# Interface replacements in a minibinder against a DUF1353 protein

The target is a bacterial DUF1353 domain-containing protein.

Target sequence: MADKGIVYRSGYKYQLAENYELKIPIKPEADIDSMFISLDRQGNLQVKAGYAWDGTSGPVIDTPFNLRASLVHDALYQLMREKSLSAREHKEKADKLFKKLAKEDGVPAPVAQIYYEALKKLGKPATKPESTKDLKHAPR

Starting minibinder sequence: MSEEEMLLIAAKILMQDGIESFEKFLESNPEARRLFAKILEEILKDMEDDEEESEEDIEEAKQYIRYFREKYGLKYPLDEQ

Predicted complex (target, then binder):
């Protein structure tokens, strides 16, 4: 029984190799500490090495210029999917942060705005638990 | 094609292939030009309403909109100026 198989998720494009830390304008009512992500009440975000993600959660594609923004954004949406962070209260701030970080990394302002509008209008489904990748089993 | 579909297409082409490739897409797609004019109007309005948006970034967006207006006859964002 103890050696019958593994349970896993697949389909991620990227995996973080080193911890990443950033102070952000999202301040939850209580400290959040999940398997790969912590966010305290002062907005100190940490995403731990080993965190896997697809790039930007939602309808936008990833590129090298928005990859850091996409890590942070996906981490925040992951906390929303886990219900550790209220999507109703924090999705707008997370989407604005994506725009800000993308501009910092060289995305032209009108292009970053196009991305923000796409996330604002179309990103809500990706904040819901139903959008979590399915569990898979091997060999059984 | 919906406005939402156009928004995603614009984001994809601009990021992956740049403005030249996006212009080629617009040249071959009159419906896309019309929808993009609406998107540009929404973009500029949202940037101008955002207190956190810098004047430099707003001016960059206006220059981009002026470029598209002059090249493709887009009216909505600049007609309100």
């Amino acid at each position: 029984m103890a050696d019958k198989g593994i349970v896993y998720r697949s389909g991620y494009k990227y995996q973080l190799a080193e911890n990443y830390e950033l102070k952000i304008p999202i301040k939850p009512e209580a400290d959040i500490d999940s398997m790969f992500i912590s966010l305290d009440r002062q907005g100190n975000l940490q995403v731990k090495a080993g965190y896997a993600w697809d790039g930007t959660s939602g309808p936008v594609i990833d590129t090298p210029f928005n990859l850091r923004a996409s890590l942070v954004h996906d981490a925040l949406y992951q906390l929303m999917r886990e219900k550790s962070l209220s999507a109703r209260e924090h999705k707008e701030k997370a989407d604005k942060l994506f725009k800000k970080l993308a501009k910092e990394d060289g995305v032209p302002a009108p292009v970053a705005q196009i991305y923000y509008e796409a996330l604002k209008k179309l990103g809500k489904p990706a904040t819901k638990p139903e959008s979590t990748k399915d569990l898979k089993h091997a060999p059984r | 094609m919906s406005e939402e579909e156009m928004l995603l297409i614009a984001a994809k082409i601009l990021m992956q292939d740049g403005i030249e490739s996006f212009e080629k897409f617009l040249e071959s797609n009159p419906e896309a030009r019309r929808l993009f004019a609406k998107i540009l109007e929404e973009i500029l309005k949202d940037m101008e309403d955002d207190e956190e948006e810098s004047e430099e970034d707003i001016e960059e967006a206006k220059q981009y909109i002026r470029y598209f207006r002059e090249k493709y006859g887009l009216k909505y964002p600049l007609d309100e100026q």

All structures and effects on binding described here are computed by a predictive model, not measured.

## Helix 4 and the end of helix 1

The first variant carries F68H, in helix 4 of the binder, and is predicted to boost binding over the starting design. Neither phenylalanine nor histidine holds a steady contact with the target here, so any effect is presumably indirect. In binder helix 1, Leu14 gains packing against target Ile114 and Tyr115 and a backbone hydrogen bond to the latter, while binder Leu8, Ala11 and Lys12 each lose a contact. This variant becomes the current lead.

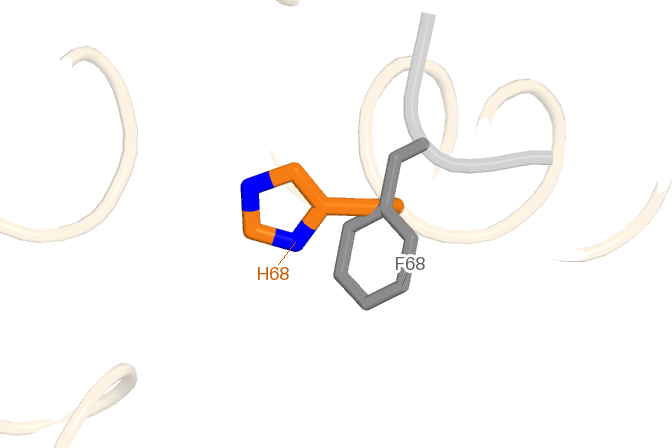
Close-up of F68H, with the old side chain gray and the new one orange; target residues, blue in close-ups, are too distant to be drawn here. In every panel, a dashed line is a polar contact in that particular model; a bond that most other predictions lack is treated as absent in the text.

Y64I, also in helix 4, is expected to reduce affinity. Isoleucine rests against target Pro110, as tyrosine does, but binder Glu60 loses target Ala109 and binder Leu14 loses target Ile114. The broad aromatic ring may seat the helix over the proline better than a branched side chain can. The current lead keeps Tyr64.

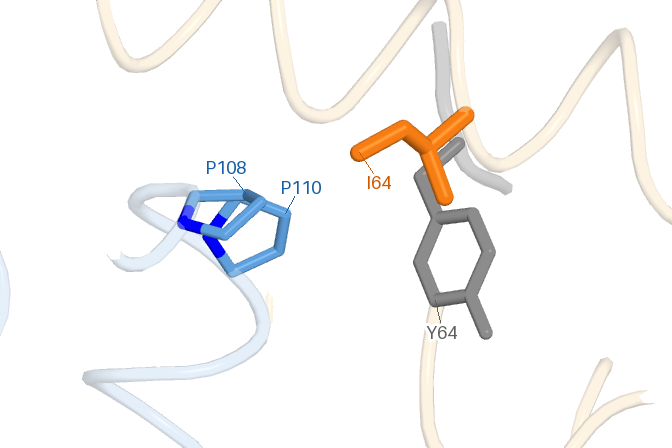
Y64I beside target Pro108 and Pro110.

M15A, in helix 1, leaves predicted binding essentially unchanged. Binder Met15 reaches target Thr56, Phe98 and Tyr115, and its backbone bonds to target Asn66; alanine contacts only Tyr115. New packing by binder Leu8 on target Pro59, and by binder Lys12 and Gln16 on target Ile61, may compensate. The replacement is not adopted.

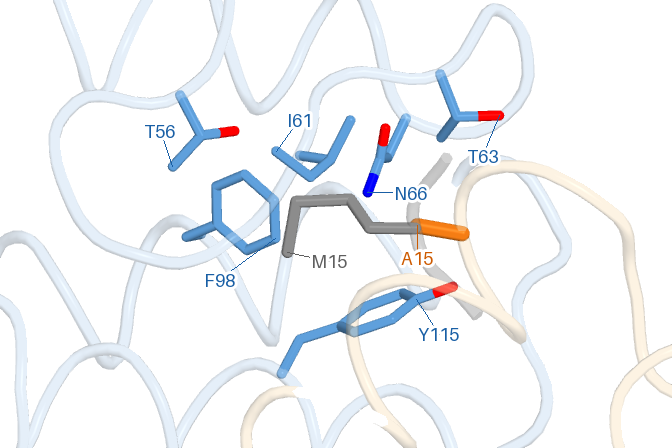
M15A among target Thr56, Ile61, Thr63, Asn66, Phe98 and Tyr115.

## Charged positions around the interface

With D46R in helix 3, the binder is about as likely to bind as the current lead, by the model. Binder Asp46 sits near the like charge of target Glu117. Arginine forms a salt bridge with that glutamate but approaches target Lys120, so it may trade one repulsion for another. Asp46 stays in the current lead.

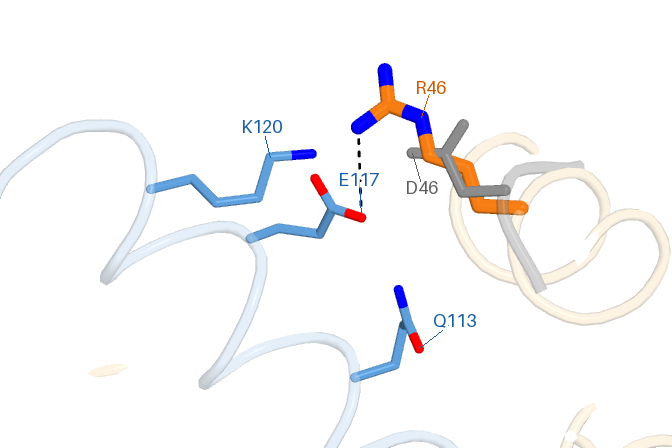
D46R with target Gln113, Glu117 and Lys120.

Reversing a charge in helix 1 with E4K has no appreciable effect on expected affinity. Binder Glu4 only grazes target Leu122, whereas lysine lies against it. This added packing appears to be worth little, and the variant is set aside.

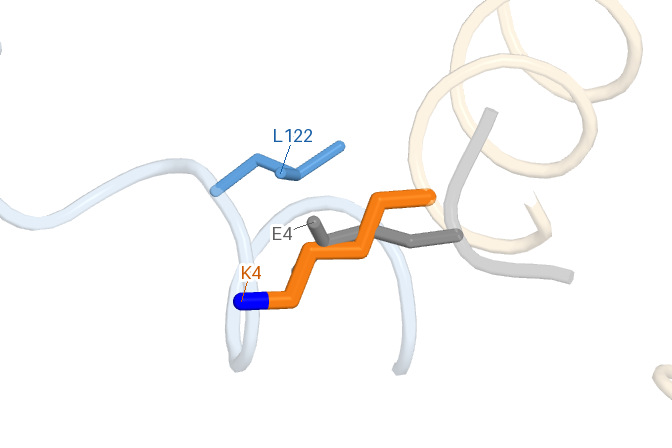
E4K next to target Leu122.

The combination of E4D, D46N, E53D and D57E is expected to enhance affinity. Binder Asp4 gains a salt bridge to target Lys121, and the neutral binder Asn46 hydrogen-bonds to target Glu117, removing the like-charge pairing. In the binder's loop, Asp53 preserves salt bridges to target Lys99 and Lys103. In helix 4, the longer Glu57 retains its bridge to Lys103 and its contact with target Ala109, and also packs against the lysine.

Binder Met47, Glu52 and Ala61 gain contacts with target Ala109, Lys96 and Pro110, respectively. A closer fit to the target's charges is a plausible explanation, although no single replacement can be credited. All four join His68 in the current lead.

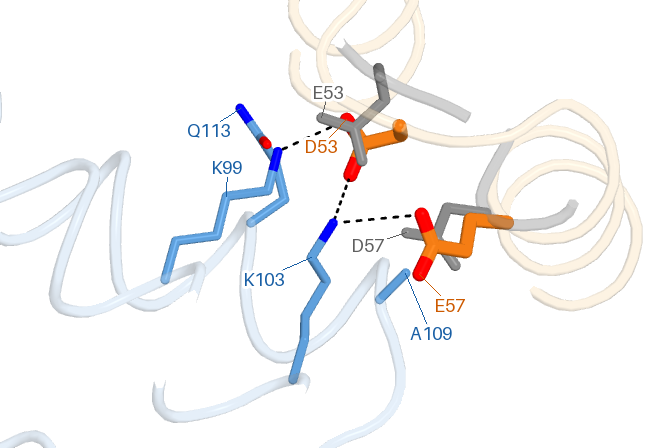
E53D and D57E with target Lys99, Lys103, Ala109 and Gln113.

## The nonpolar faces of helices 1 and 3 and their neighbors

Together, L7V, A11E, L40M and I43L are predicted to diminish binding sharply. In the current lead, Leu7 lies against target Glu117 and Ala118, and binder Ile43 covers target Pro110, Gln113, Ile114 and Glu117. Binder Ala11 and Leu40 both skim target Ile114. The variant cannot be placed reliably, so its contacts are unknown. Glutamate at position 11 could bring a charge against a nonpolar surface, but its effect is not isolated. None of these replacements is kept.

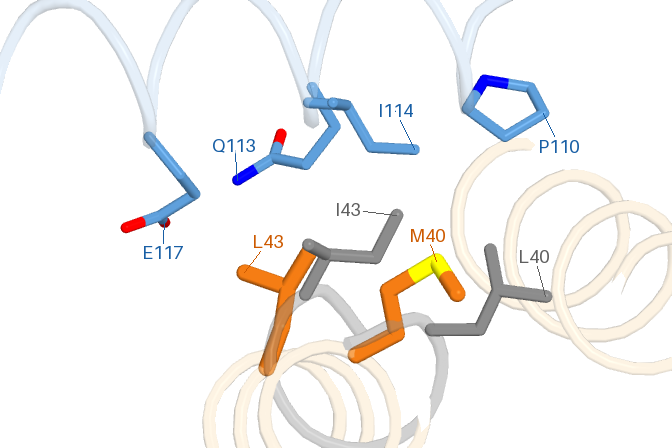
I43L and L40M with target Pro110, Gln113, Ile114 and Glu117.

A variant bearing L14Q, M15E, E42N and E57V is far less likely to bind, by the model, and is dropped. Its position on the target is uncertain. It puts polar groups where binder Leu14 and Met15 meet target Tyr115 and nearby nonpolar residues, and valine cannot reproduce the salt bridge from binder Glu57 to target Lys103. Either change could contribute, whereas binder Glu42 has only a marginal contact with target Lys121 to lose.

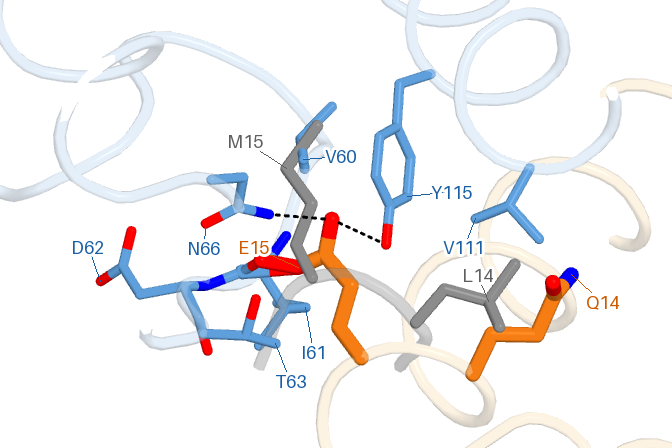
M15E and L14Q with target residues including Thr63, Asn66, Val111 and Tyr115.

G18Y, I43D, D53Q and E57L are jointly expected to reduce affinity greatly, and no dependable bound arrangement emerges. Aspartate at binder position 43 would face the nonpolar target Pro110 and Ile114, while positions 53 and 57 lose the acids that pair with target Lys99 and Lys103. Tyrosine also adds bulk where binder Gly18, in a loop, brushes target Thr63. These possible costs cannot be separated, and the current lead stands.

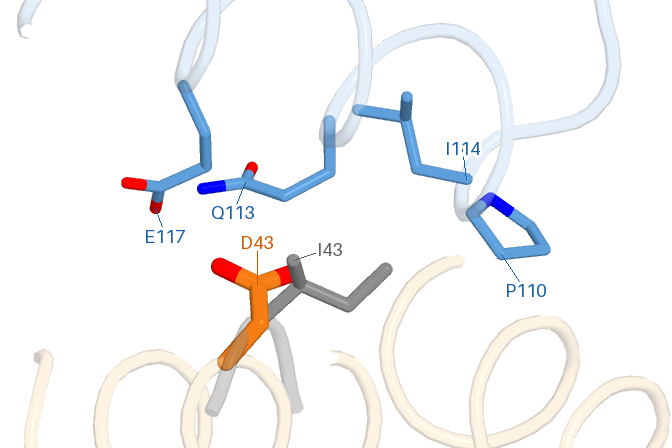
I43D, with the variant laid onto the earlier design's pose, near target Pro110, Gln113, Ile114 and Glu117.

L8I, in helix 1, makes little difference to predicted binding. Both isomers pack against target Leu122, which suggests that either shape serves. Binder Asp4 and Leu7 gain packing against target Lys121, while binder Asn46 loses its packing against target Glu117. The current lead retains Leu8.

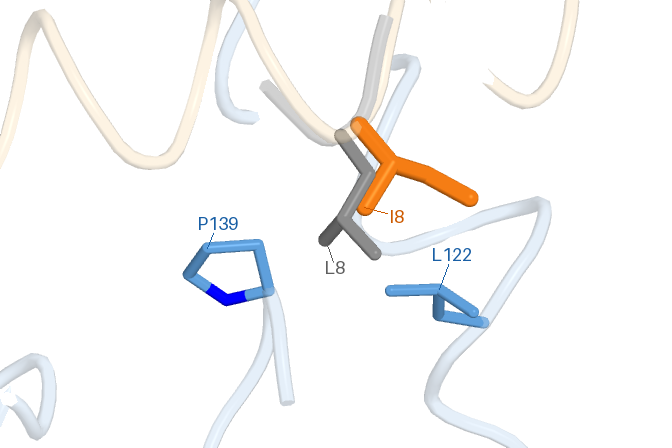
L8I with target Leu122 and Pro139.

M15A, now made in the updated current lead, is again neutral for expected affinity. Binder Met15 contacts target Phe98 and Tyr115 and makes backbone hydrogen bonds to target Thr63 and Asn66. Alanine instead packs against Tyr115 and bonds to it through the backbone, and binder Gln16 picks up target Ile61. The long side chain thus seems dispensable in both backgrounds, but the replacement is not carried forward.

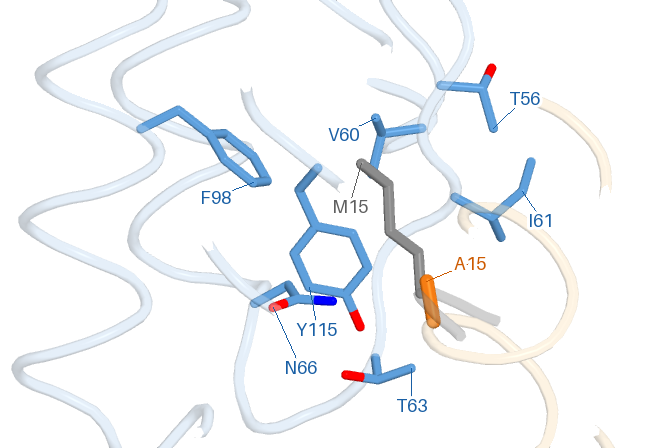
M15A with target residues including Ile61, Thr63, Asn66, Phe98 and Tyr115.

The set L40F, E42Q, I43R and D53L is predicted to diminish binding severely and is rejected. With no trustworthy placement of the variant, only the old contacts offer clues. Arginine would bring a long, charged side chain to the site of binder Ile43 on target Pro110 and Ile114. Leucine at binder position 53 would also forfeit the salt bridges to target Lys99 and Lys103.

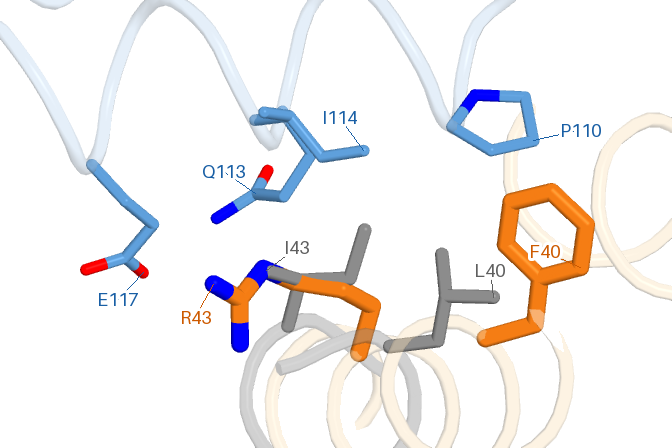
I43R and L40F with target Pro110, Gln113, Ile114 and Glu117.

Combining Q16D, E42Q, I43R and M47Q makes the design much less likely to bind, by the model, and the current lead is retained. The variant's contacts are unresolved. In the current lead, Gln16 hydrogen-bonds to target Thr56, and binder Met47 lies against target Ala109 and Gln113; both contacts may suffer. A charge at binder position 43 is again a suspect, this time with the acids at 53 and 57 intact, although it is never tested alone.

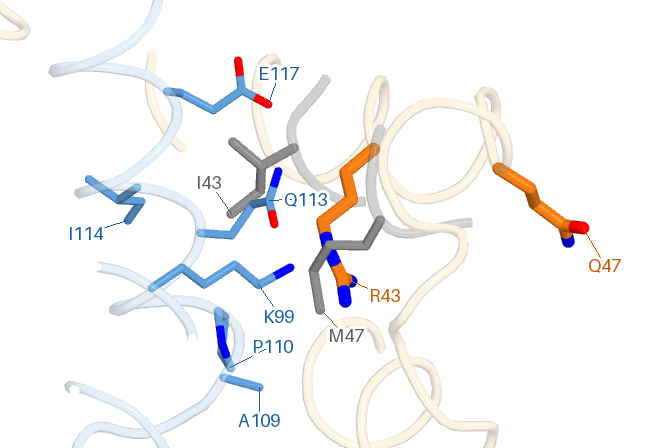
I43R and M47Q, with the variant laid onto the earlier design's pose, near target Ala109, Pro110, Gln113 and Ile114.

E42S, in helix 3, neither boosts nor diminishes predicted binding noticeably. A glancing contact with target Lys121 gives way to an equally faint one with target Glu117. The binder apparently does not depend on an acid here, and the variant is not adopted.

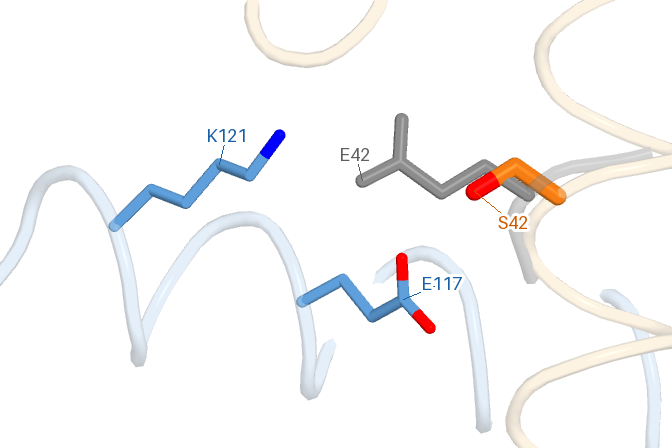
E42S with target Glu117 and Lys121.

Expected affinity falls steeply with L8V, E42I, N46S and E57K, so none is kept. The model settles on no reliable complex. Lysine at binder position 57 would turn the salt bridge with target Lys103 into a repulsion. The shorter side chains at positions 8 and 46 might also fall short of target Leu122 and Glu117, respectively.

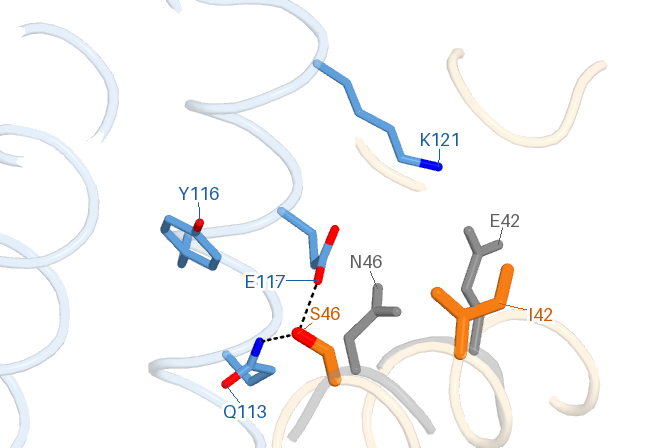
N46S and E42I with target Gln113, Tyr116, Glu117 and Lys121.

The helix 1 variant L14G is roughly as likely to bind as the current lead, by the model. Glycine gives up the leucine's packing against target Val111, Ile114 and Tyr115 but keeps the backbone hydrogen bond to Tyr115. The contacts do not explain why that loss costs so little. The current lead keeps Leu14.

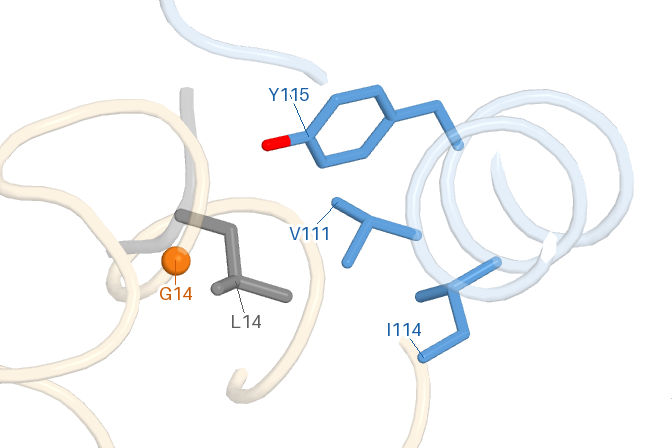
L14G with target Val111, Ile114 and Tyr115.

L7E, L8E, F36W and D50L together are expected to reduce affinity markedly. Neither new glutamate holds a steady contact, whereas the leucines cover target Glu117, Ala118 and Leu122. Binder Asp4 loses its bridge to target Lys121, and binder Leu14 its bond to target Tyr115. In helix 3, Trp36 preserves packing against target Ile114, and position 50 remains marginal. This pattern suggests that acids facing a largely nonpolar surface beside Glu117 shift helix 1, although the replacements are not tested separately. The variant is discarded.

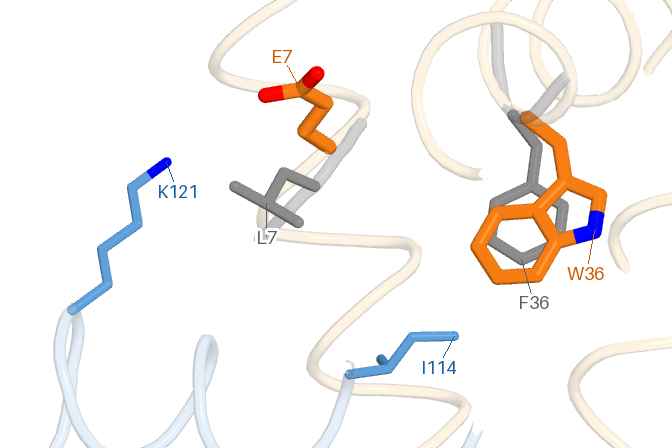
L7E and F36W, with the old binder laid onto the new pose, near target Ile114 and Lys121.

## The whole interface

The best design carries E4D, D46N, E53D, D57E and F68H. By the model, it is far more likely to bind than the starting design, and its interface is predicted with confidence.

Final sequence: MSEDEMLLIAAKILMQDGIESFEKFLESNPEARRLFAKILEEILKNMEDDEEDSEEEIEEAKQYIRYHREKYGLKYPLDEQ

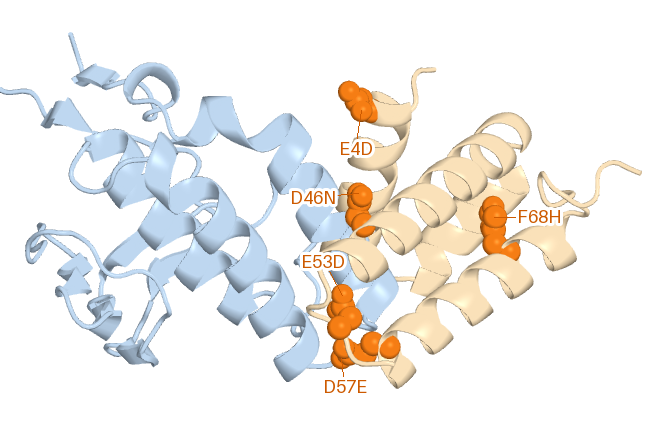
The final complex, with the target pale blue, the binder pale orange and side chains that differ from the start as orange spheres.

The predictions favor nonpolar side chains along the target helix from Ala109 to Leu122, supplied by binder Leu7, Leu8, Phe36, Ile43, Met47 and Tyr64. Against target Pro110, tyrosine is preferred to isoleucine at position 64. Around this surface, they favor acids at binder positions 4, 53 and 57, facing target Lys121, Lys99 and Lys103, and a neutral hydrogen-bonding residue at 46, facing target Glu117, although that evidence comes from combined replacements. Histidine is preferred to phenylalanine at binder position 68 despite making no steady contact.

Binder positions 14, 15 and 42 each tolerate a smaller residue. The changes to avoid, as inferred from variants with several replacements, are charges on the binder's nonpolar face at positions 7, 8, 11 and 43, and loss or reversal of the negative charges at 53 and 57.